The target is the catalytic chain of ferredoxin-thioredoxin reductase from Synechocystis sp.

Target sequence: MTSSDTQNNKTLAAMKNFAEQYAKRTDTYFCSDLSVTAVVIEGLARHKEELGSPLCPCRHYEDKEAEVKNTFWNCPCVPMRERKECHCMLFLTPDNDFAGDAQDIPMETLEEVKASMA

Starting minibinder sequence: NEERQKKRAETFMENMYEAIRGGNKYALALLRKFIGIASRAQLEVVLAFLREFKKKYPYHYEKWKIEEIYTLAELLQ

Structure prediction before any mutation:
């Protein structure tokens, strides 16, 4: 087993569990390439640790703390909740040509992508 | 169909534009992975977008090494 910092992976596991549950609840799917999914979940975990909330990782913000308080881009963001529009390609409707058939992602995949982004 | 595929690529690039210009590592990583799953028609959209991006924002294009992403998209086309 590739050793990663298991203490630091607690937030990553929480964001994994959130994403899996939300995909199932909303009838949305992860990307056919799960490395796409892993990038986004890692970014949510990073923001959760740094800001206290899972602010969308793939956007430009002038002031992230203000955006967290605003809540609009806290995952699941308003566009996702209202229109099933995930601009990061985390939650994809079945008609999306990038949607795969998975609503679960292995923890090992998340750990590998986290390591590659450090 | 091809027109829907192109529109989806256009929407992706439009949504990621500001983050890419700012060097957001998650946006850049997603762009690299998008190229790996994109259809030929979608790669043409990405390449056209990146050519315009280079023309408009040459400093950011160089700073974030977007030429590497462009080259990869050309190779996969």
């Amino acid at each position: 087993m590739t050793s990663s910092d298991t203490q630091n992976n607690k937030t990553l596991a929480a964001m994994k569990n959130f994403a899996e549950q939300y995909a199932k609840r909303t009838d949305t799917y992860f990307c056919s390439d799960l490395s796409v999914t892993a990038v986004v979940i890692e970014g949510l975990a990073r923001h959760k640790e740094e800001l206290g909330s899972p602010l969308c990782p793939c956007r430009h913000y002038e002031d992230k703390e203000a955006e967290v308080k605003n809540t609009f881009w806290n995952c699941p963001c308003v566009p996702m909740r209202e229109r099933k529009e995930c601009h990061c390609m985390l939650f994809l409707t079945p008609d999306n040509d990038f949607a795969g058939d998975a609503q679960d992602i292995p923890m090992e995949t998340l750990e590998e992508v986290k390591a590659s982004m450090a | 169909n091809e027109e829907r595929q192109k529109k989806r690529a256009e929407t992706f690039m439009e949504n990621m534009y500001e983050a890419i210009r700012g060097g957001n590592k998650y946006a850049l990583a997603l762009l690299r992975k998008f190229i790996g799953i994109a259809s030929r028609a979608q790669l043409e959209v990405v390449l056209a977008f990146l050519r315009e991006f280079k023309k408009k924002y040459p400093y950011h294009y160089e700073k974030w090494k977007i030429e590497e992403i462009y080259t990869l998209a050309e190779l996969l086309q």

Every structure and binding outcome here is a computed prediction, and nothing has been measured.

## Trial 1: Position 8

Q: Is changing the binder's arginine 8 to glutamine likely to harm binding?

A: No, it is likely neutral. This first-helix position loses its salt bridge to target Asp97, but binder Arg4 forms one instead. The starting design remains the parent sequence, on which the next trial builds.

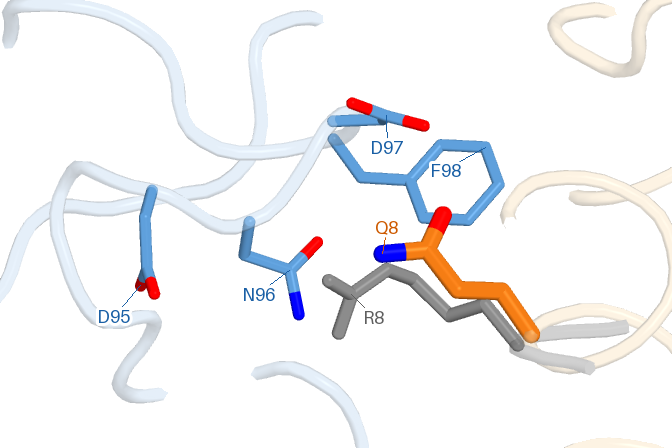
Arginine 8 (gray) to glutamine (orange), with target Asp95, Asn96, Asp97 and Phe98 in blue. Here and below, any dashes link polar atoms that lie close in one sampled model; a bond that most other predictions lack is treated as absent in the text.

## Trial 2: Positions 12 and 42

Q: Are phenylalanine 12 to tryptophan and glutamine 42 to phenylalanine tolerated without loss of predicted affinity?

A: Yes, it is about unchanged. Binder Trp12 still meets target Met89 and adds a hydrogen bond to the His87 backbone. In the third helix, position 42 trades its hydrogen bond with target Asp97 for contact with Met89. Neither change is kept.

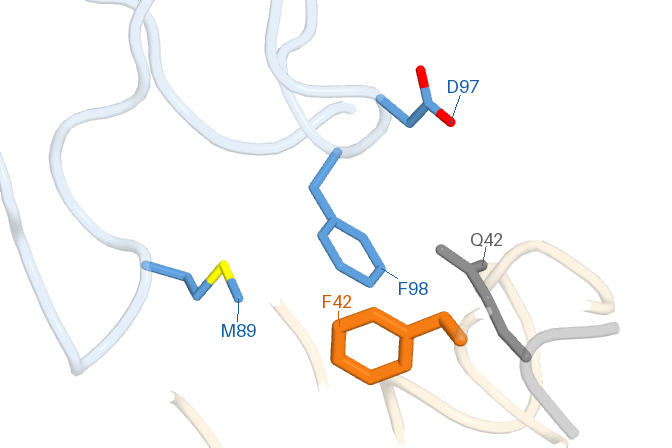
Glutamine 42 to phenylalanine, with target Met89, Asp97 and Phe98.

## Trial 3: Position 15

Q: Would swapping the parent sequence for the asparagine 15 to histidine variant improve our binder?

A: No, the prediction is a lateral move. Either polar side chain rests against target His87, and asparagine stays.

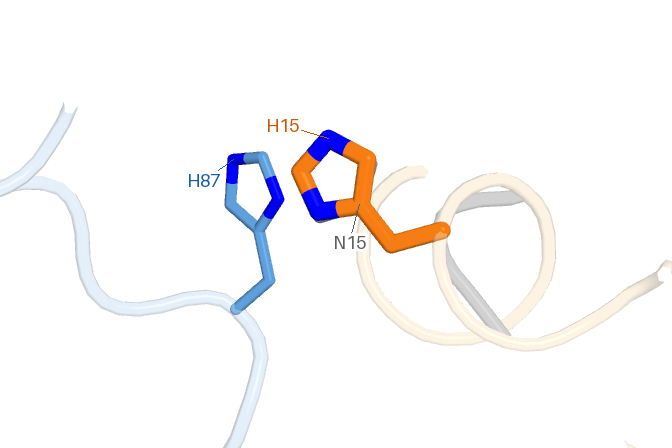
Asparagine 15 to histidine, beside target His87.

## Trial 4: Position 8

Q: Does arginine 8 to alanine tend to improve or spoil predicted binding?

A: It seems to do neither. Alanine only grazes target Phe98, and binder Arg4 again pairs with target Asp97. The long side chain looks dispensable, though the parent sequence retains it.

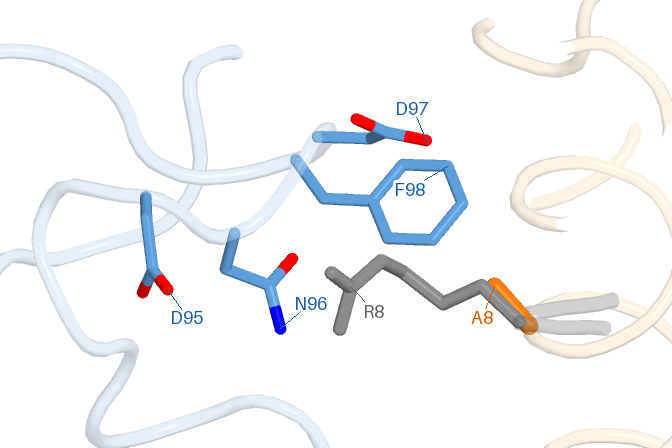
Arginine 8 to alanine, with target Asn96, Asp97 and Phe98.

## Trial 5: Positions 8 and 26

Q: Are arginine 8 to glutamate and tyrosine 26 to serine likely to harm binding?

A: No, they are likely neutral, and neither is kept. Binder Glu8 sits near the like charge of target Asp97, which binder Arg4 engages. In the second helix, Ser26 gives up the ring's contacts with target Val39, Glu42, Gly43 and Met117, keeps Pro57 and hydrogen-bonds to Arg46. The contacts do not explain why so much lost packing costs so little.

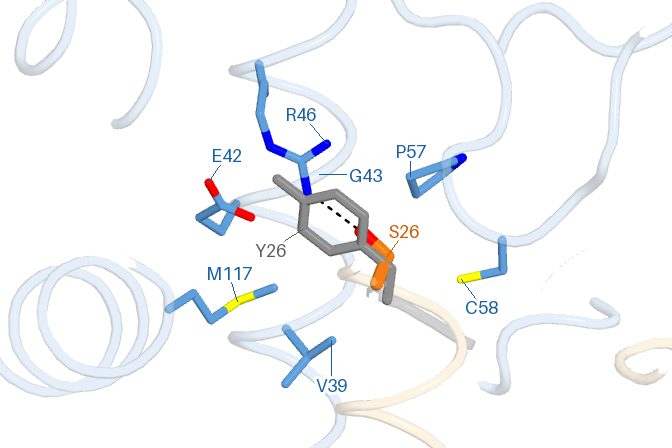
Tyrosine 26 to serine, with target Val39, Glu42, Arg46, Pro57 and Met117.

## Trial 6: Position 22

Q: Is glycine 22 to alanine tolerated without loss of predicted affinity?

A: Yes, and predicted affinity even improves. Glycine has no lasting contact, whereas alanine's methyl group meets target His60. Binder Ala29 also reaches target Met117. The gain may reflect this packing, along with alanine's greater preference for a helix. This variant becomes the parent sequence.

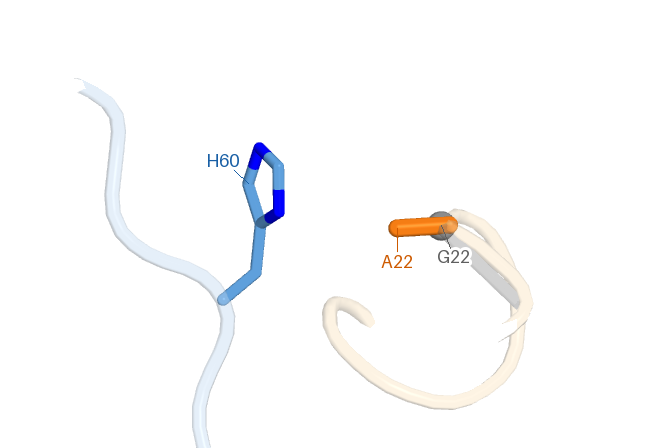
Glycine 22 to alanine, beside target His60.

## Trial 7: Positions 22, 25, 29 and 42

Q: Would adopting alanine 22 to serine, lysine 25 to proline, alanine 29 to lysine and glutamine 42 to asparagine improve our binder?

A: No, it is a predicted setback, and all are discarded. Binder Ser22 and Lys29 gain hydrogen bonds to target His60 and Ser116 respectively, while binder Asn42 stays against target Phe98. Proline, however, loses lysine's hydrogen bond to the target's Met117 backbone and most of its packing there. That may contribute, but no change is tested alone.

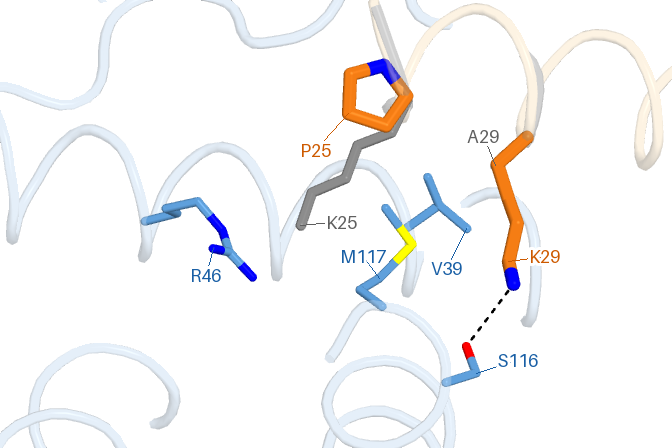
Alanine 29 to lysine and lysine 25 to proline, with target Val39, Arg46, Ser116 and Met117.

## Trial 8: Positions 7 and 8

Q: Could you tell me whether lysine 7 to arginine with arginine 8 to glutamine improves or spoils modelled binding?

A: The pair seems to do neither and is dropped. Position 7 has no stable target partner either way, and binder Gln8 touches target Asp97 without a salt bridge. No replacement bridge appears, suggesting that this charge pairing matters little.

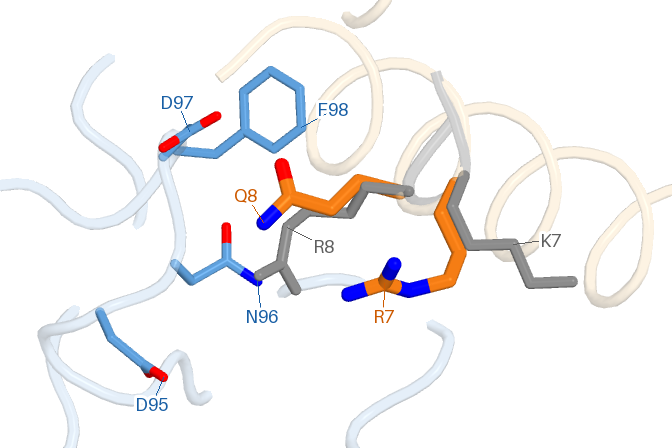
Arginine 8 to glutamine and lysine 7 to arginine, with target Asn96, Asp97 and Phe98.

## Trial 9: Positions 7, 10, 16 and 71

Q: Are lysine 7 to arginine, glutamate 10 to arginine, methionine 16 to histidine and threonine 71 to lysine likely to harm binding?

A: No, they are likely slightly beneficial, and all enter the parent sequence. In the first helix, Met16 simply leans on target Cys58, whereas histidine, with its ring nitrogens, hydrogen-bonds to the backbone of target Cys58 and His87. The other positions make no persistent target contact, so histidine is a plausible but unproven source of the gain.

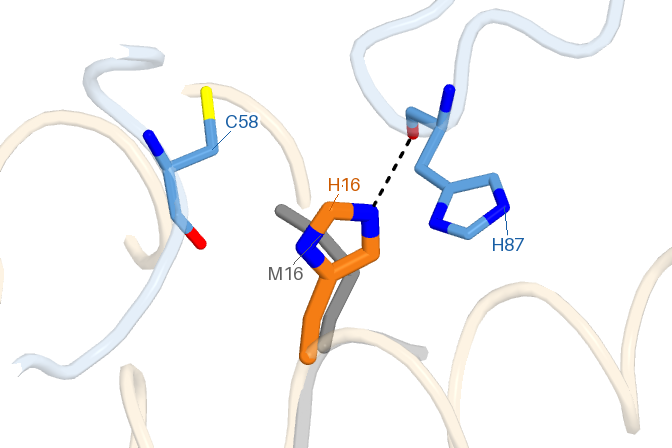
Methionine 16 to histidine, with target Cys58 and His87.

## Trial 10: Positions 36 and 37

Q: Are glycine 36 to lysine and isoleucine 37 to methionine tolerated without loss of predicted affinity?

A: Yes, it even improves slightly, and both are carried forward. In the second helix, Ile37 touches target Asp33 and Phe98, while the longer, unbranched methionine lies against Cys31, Met89 and Phe98. That nonpolar patch may suit a hydrophobic side chain better. Position 36 does not engage the target consistently in either form.

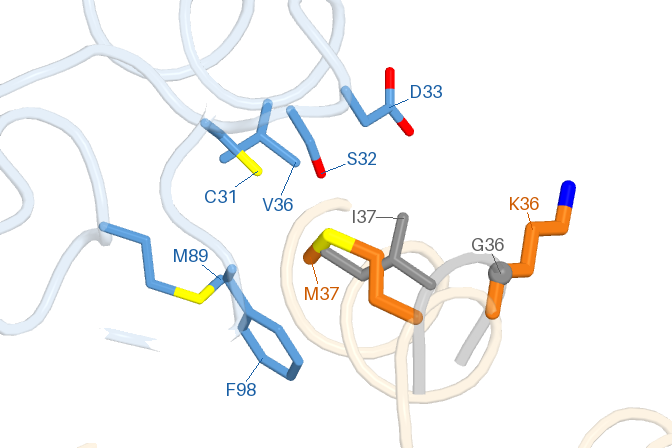
Isoleucine 37 to methionine and glycine 36 to lysine, with target Cys31, Asp33, Met89 and Phe98.

## Trial 11: Positions 26, 30, 33 and 37

Q: Would adopting tyrosine 26 to tryptophan, leucine 30 to isoleucine, lysine 33 to leucine and methionine 37 to isoleucine improve our binder?

A: No, it is modelled as a sideways step, so the parent sequence stands. Binder Trp26 covers much the same surface as tyrosine. Position 30 leaves target Cys58 and Cys88 for Val36 and Val39, position 33 loses its hydrogen bond to target Ser35, and position 37 retains only target Phe98. Gains and losses could be cancelling.

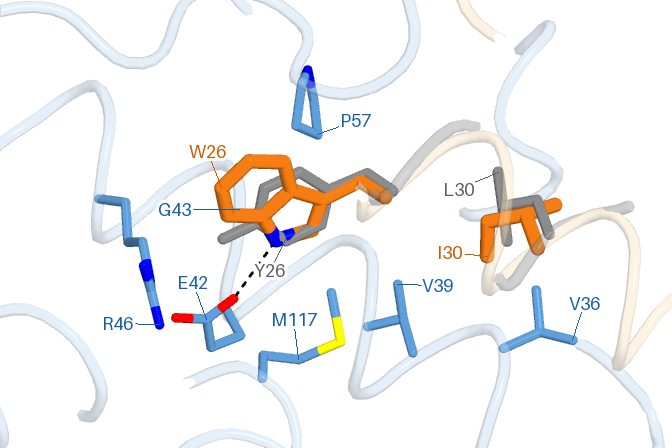
Tyrosine 26 to tryptophan and leucine 30 to isoleucine, with target Val36, Val39, Glu42, Arg46 and Pro57.

## Trial 12: Position 37

Q: Does methionine 37 to isoleucine alone tend to improve or spoil predicted binding?

A: It tends to spoil it, so methionine stays. Isoleucine keeps target Phe98 but loses Cys31 and Met89. Binder Tyr26 also loses its hydrogen bond to target Arg46. This isolated change supports the value of methionine's reach, and suggests that the accompanying changes in trial 11 offset its loss.

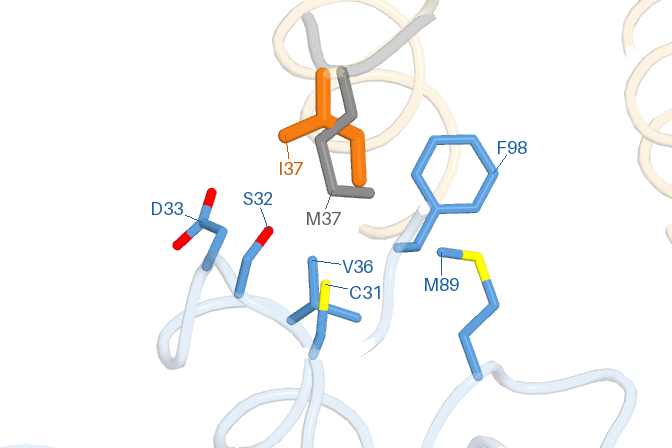
Methionine 37 to isoleucine, with target Cys31, Met89 and Phe98.

## Trial 13: Position 8

Q: Is arginine 8 to asparagine likely to harm binding?

A: No, it is likely neutral and is not kept. The shorter, uncharged side chain merely brushes target Phe98, and binder Arg4 takes over the salt bridge to target Asp97.

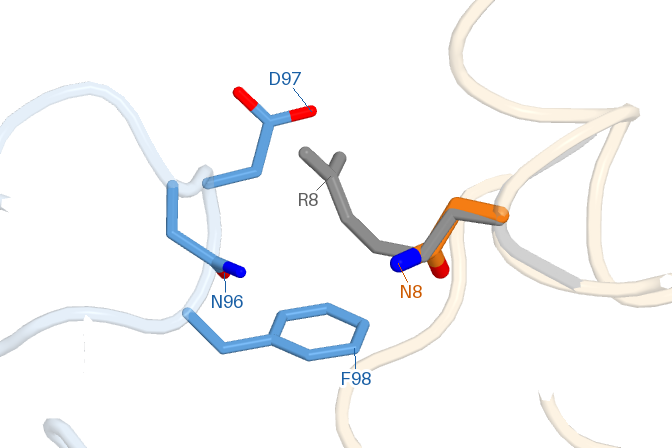
Arginine 8 to asparagine, with target Asn96, Asp97 and Phe98.

## Trial 14: Positions 12 and 38

Q: Are phenylalanine 12 to tyrosine and alanine 38 to tyrosine tolerated without loss of predicted affinity?

A: No, predicted affinity falls, and both are rejected. Binder Tyr12 loses target Met89 and only skims His87, while Tyr38, in a binder loop, gains fuller contact with target Phe98. Binder Leu30 also parts from target Cys88. Since the tolerated tryptophan at position 12 keeps target Met89, losing that contact may matter, though added bulk at 38 could also be responsible.

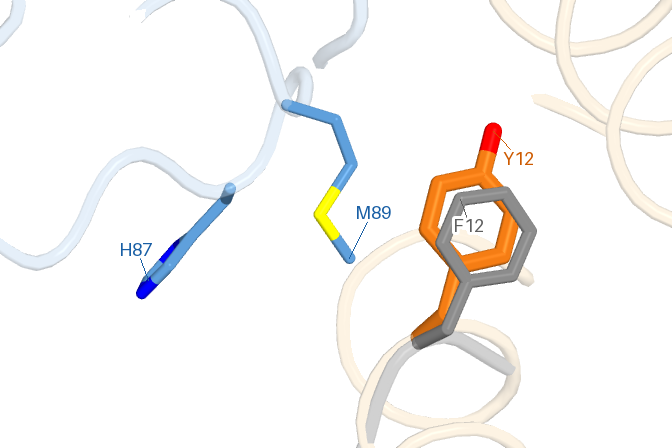
Phenylalanine 12 to tyrosine, with target His87 and Met89.

## Trial 15: Positions 16, 30, 33 and 38

Q: Would adopting histidine 16 to isoleucine, leucine 30 to isoleucine, lysine 33 to tryptophan and alanine 38 to arginine improve our binder?

A: No, it is a large predicted setback, and none is kept. The side chain of binder Ile16 cannot make histidine's hydrogen bonds, and binder Ile30 loses target Val40 and Cys88. Binder Trp33 leaves target Ser35 and spreads onto Cys31, Asp33, Met89 and Phe98, perhaps crowding binder Phe34 and Met37, which both lose packing there. Binder Arg38 finds no lasting target partner. The blame cannot be assigned to any single change.

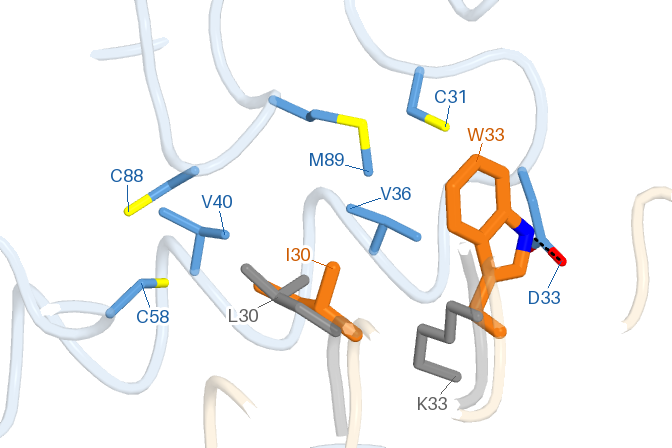
Lysine 33 to tryptophan and leucine 30 to isoleucine, with target Cys31, Asp33, Val40, Cys58, Cys88 and Met89.

## What the target asks of a binder

The best design comes from trial 10 and is predicted to bind far better than the start. It carries Arg7, Arg10, His16, Ala22, Lys36, Met37 and Lys71.

Final sequence: NEERQKRRARTFMENHYEAIRAGNKYALALLRKFIKMASRAQLEVVLAFLREFKKKYPYHYEKWKIEEIYKLAELLQ

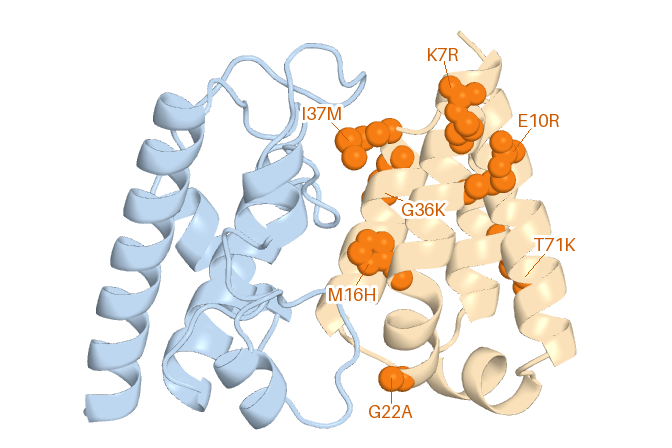
The final complex, with the target pale blue, the binder pale orange and side chains that differ from the start as orange spheres.

The predictions most directly favor a small alanine at binder position 22, against target His60, and a flexible methionine at 37, reaching target Cys31, Met89 and Phe98. Less certainly, they favor histidine at 16, hydrogen-bonded to the target backbone.

Around these, the modelled interface rests on nonpolar packing, with binder Phe12 and Phe34 on target Met89 and binder Leu30 among target Val40, Cys58 and Cys88. Binder Lys33 adds a hydrogen bond to target Ser35. Position 8 accepts every replacement tried, and position 26, despite its broad contacts, accepts serine or tryptophan in combination with other changes.

The predictions disfavor returning position 37 alone to isoleucine. On evidence from grouped changes only, they also caution against proline at 25, tyrosines at 12 and 38, and especially the combination that strips the hydrogen bonds from 16 while placing a bulky tryptophan at 33.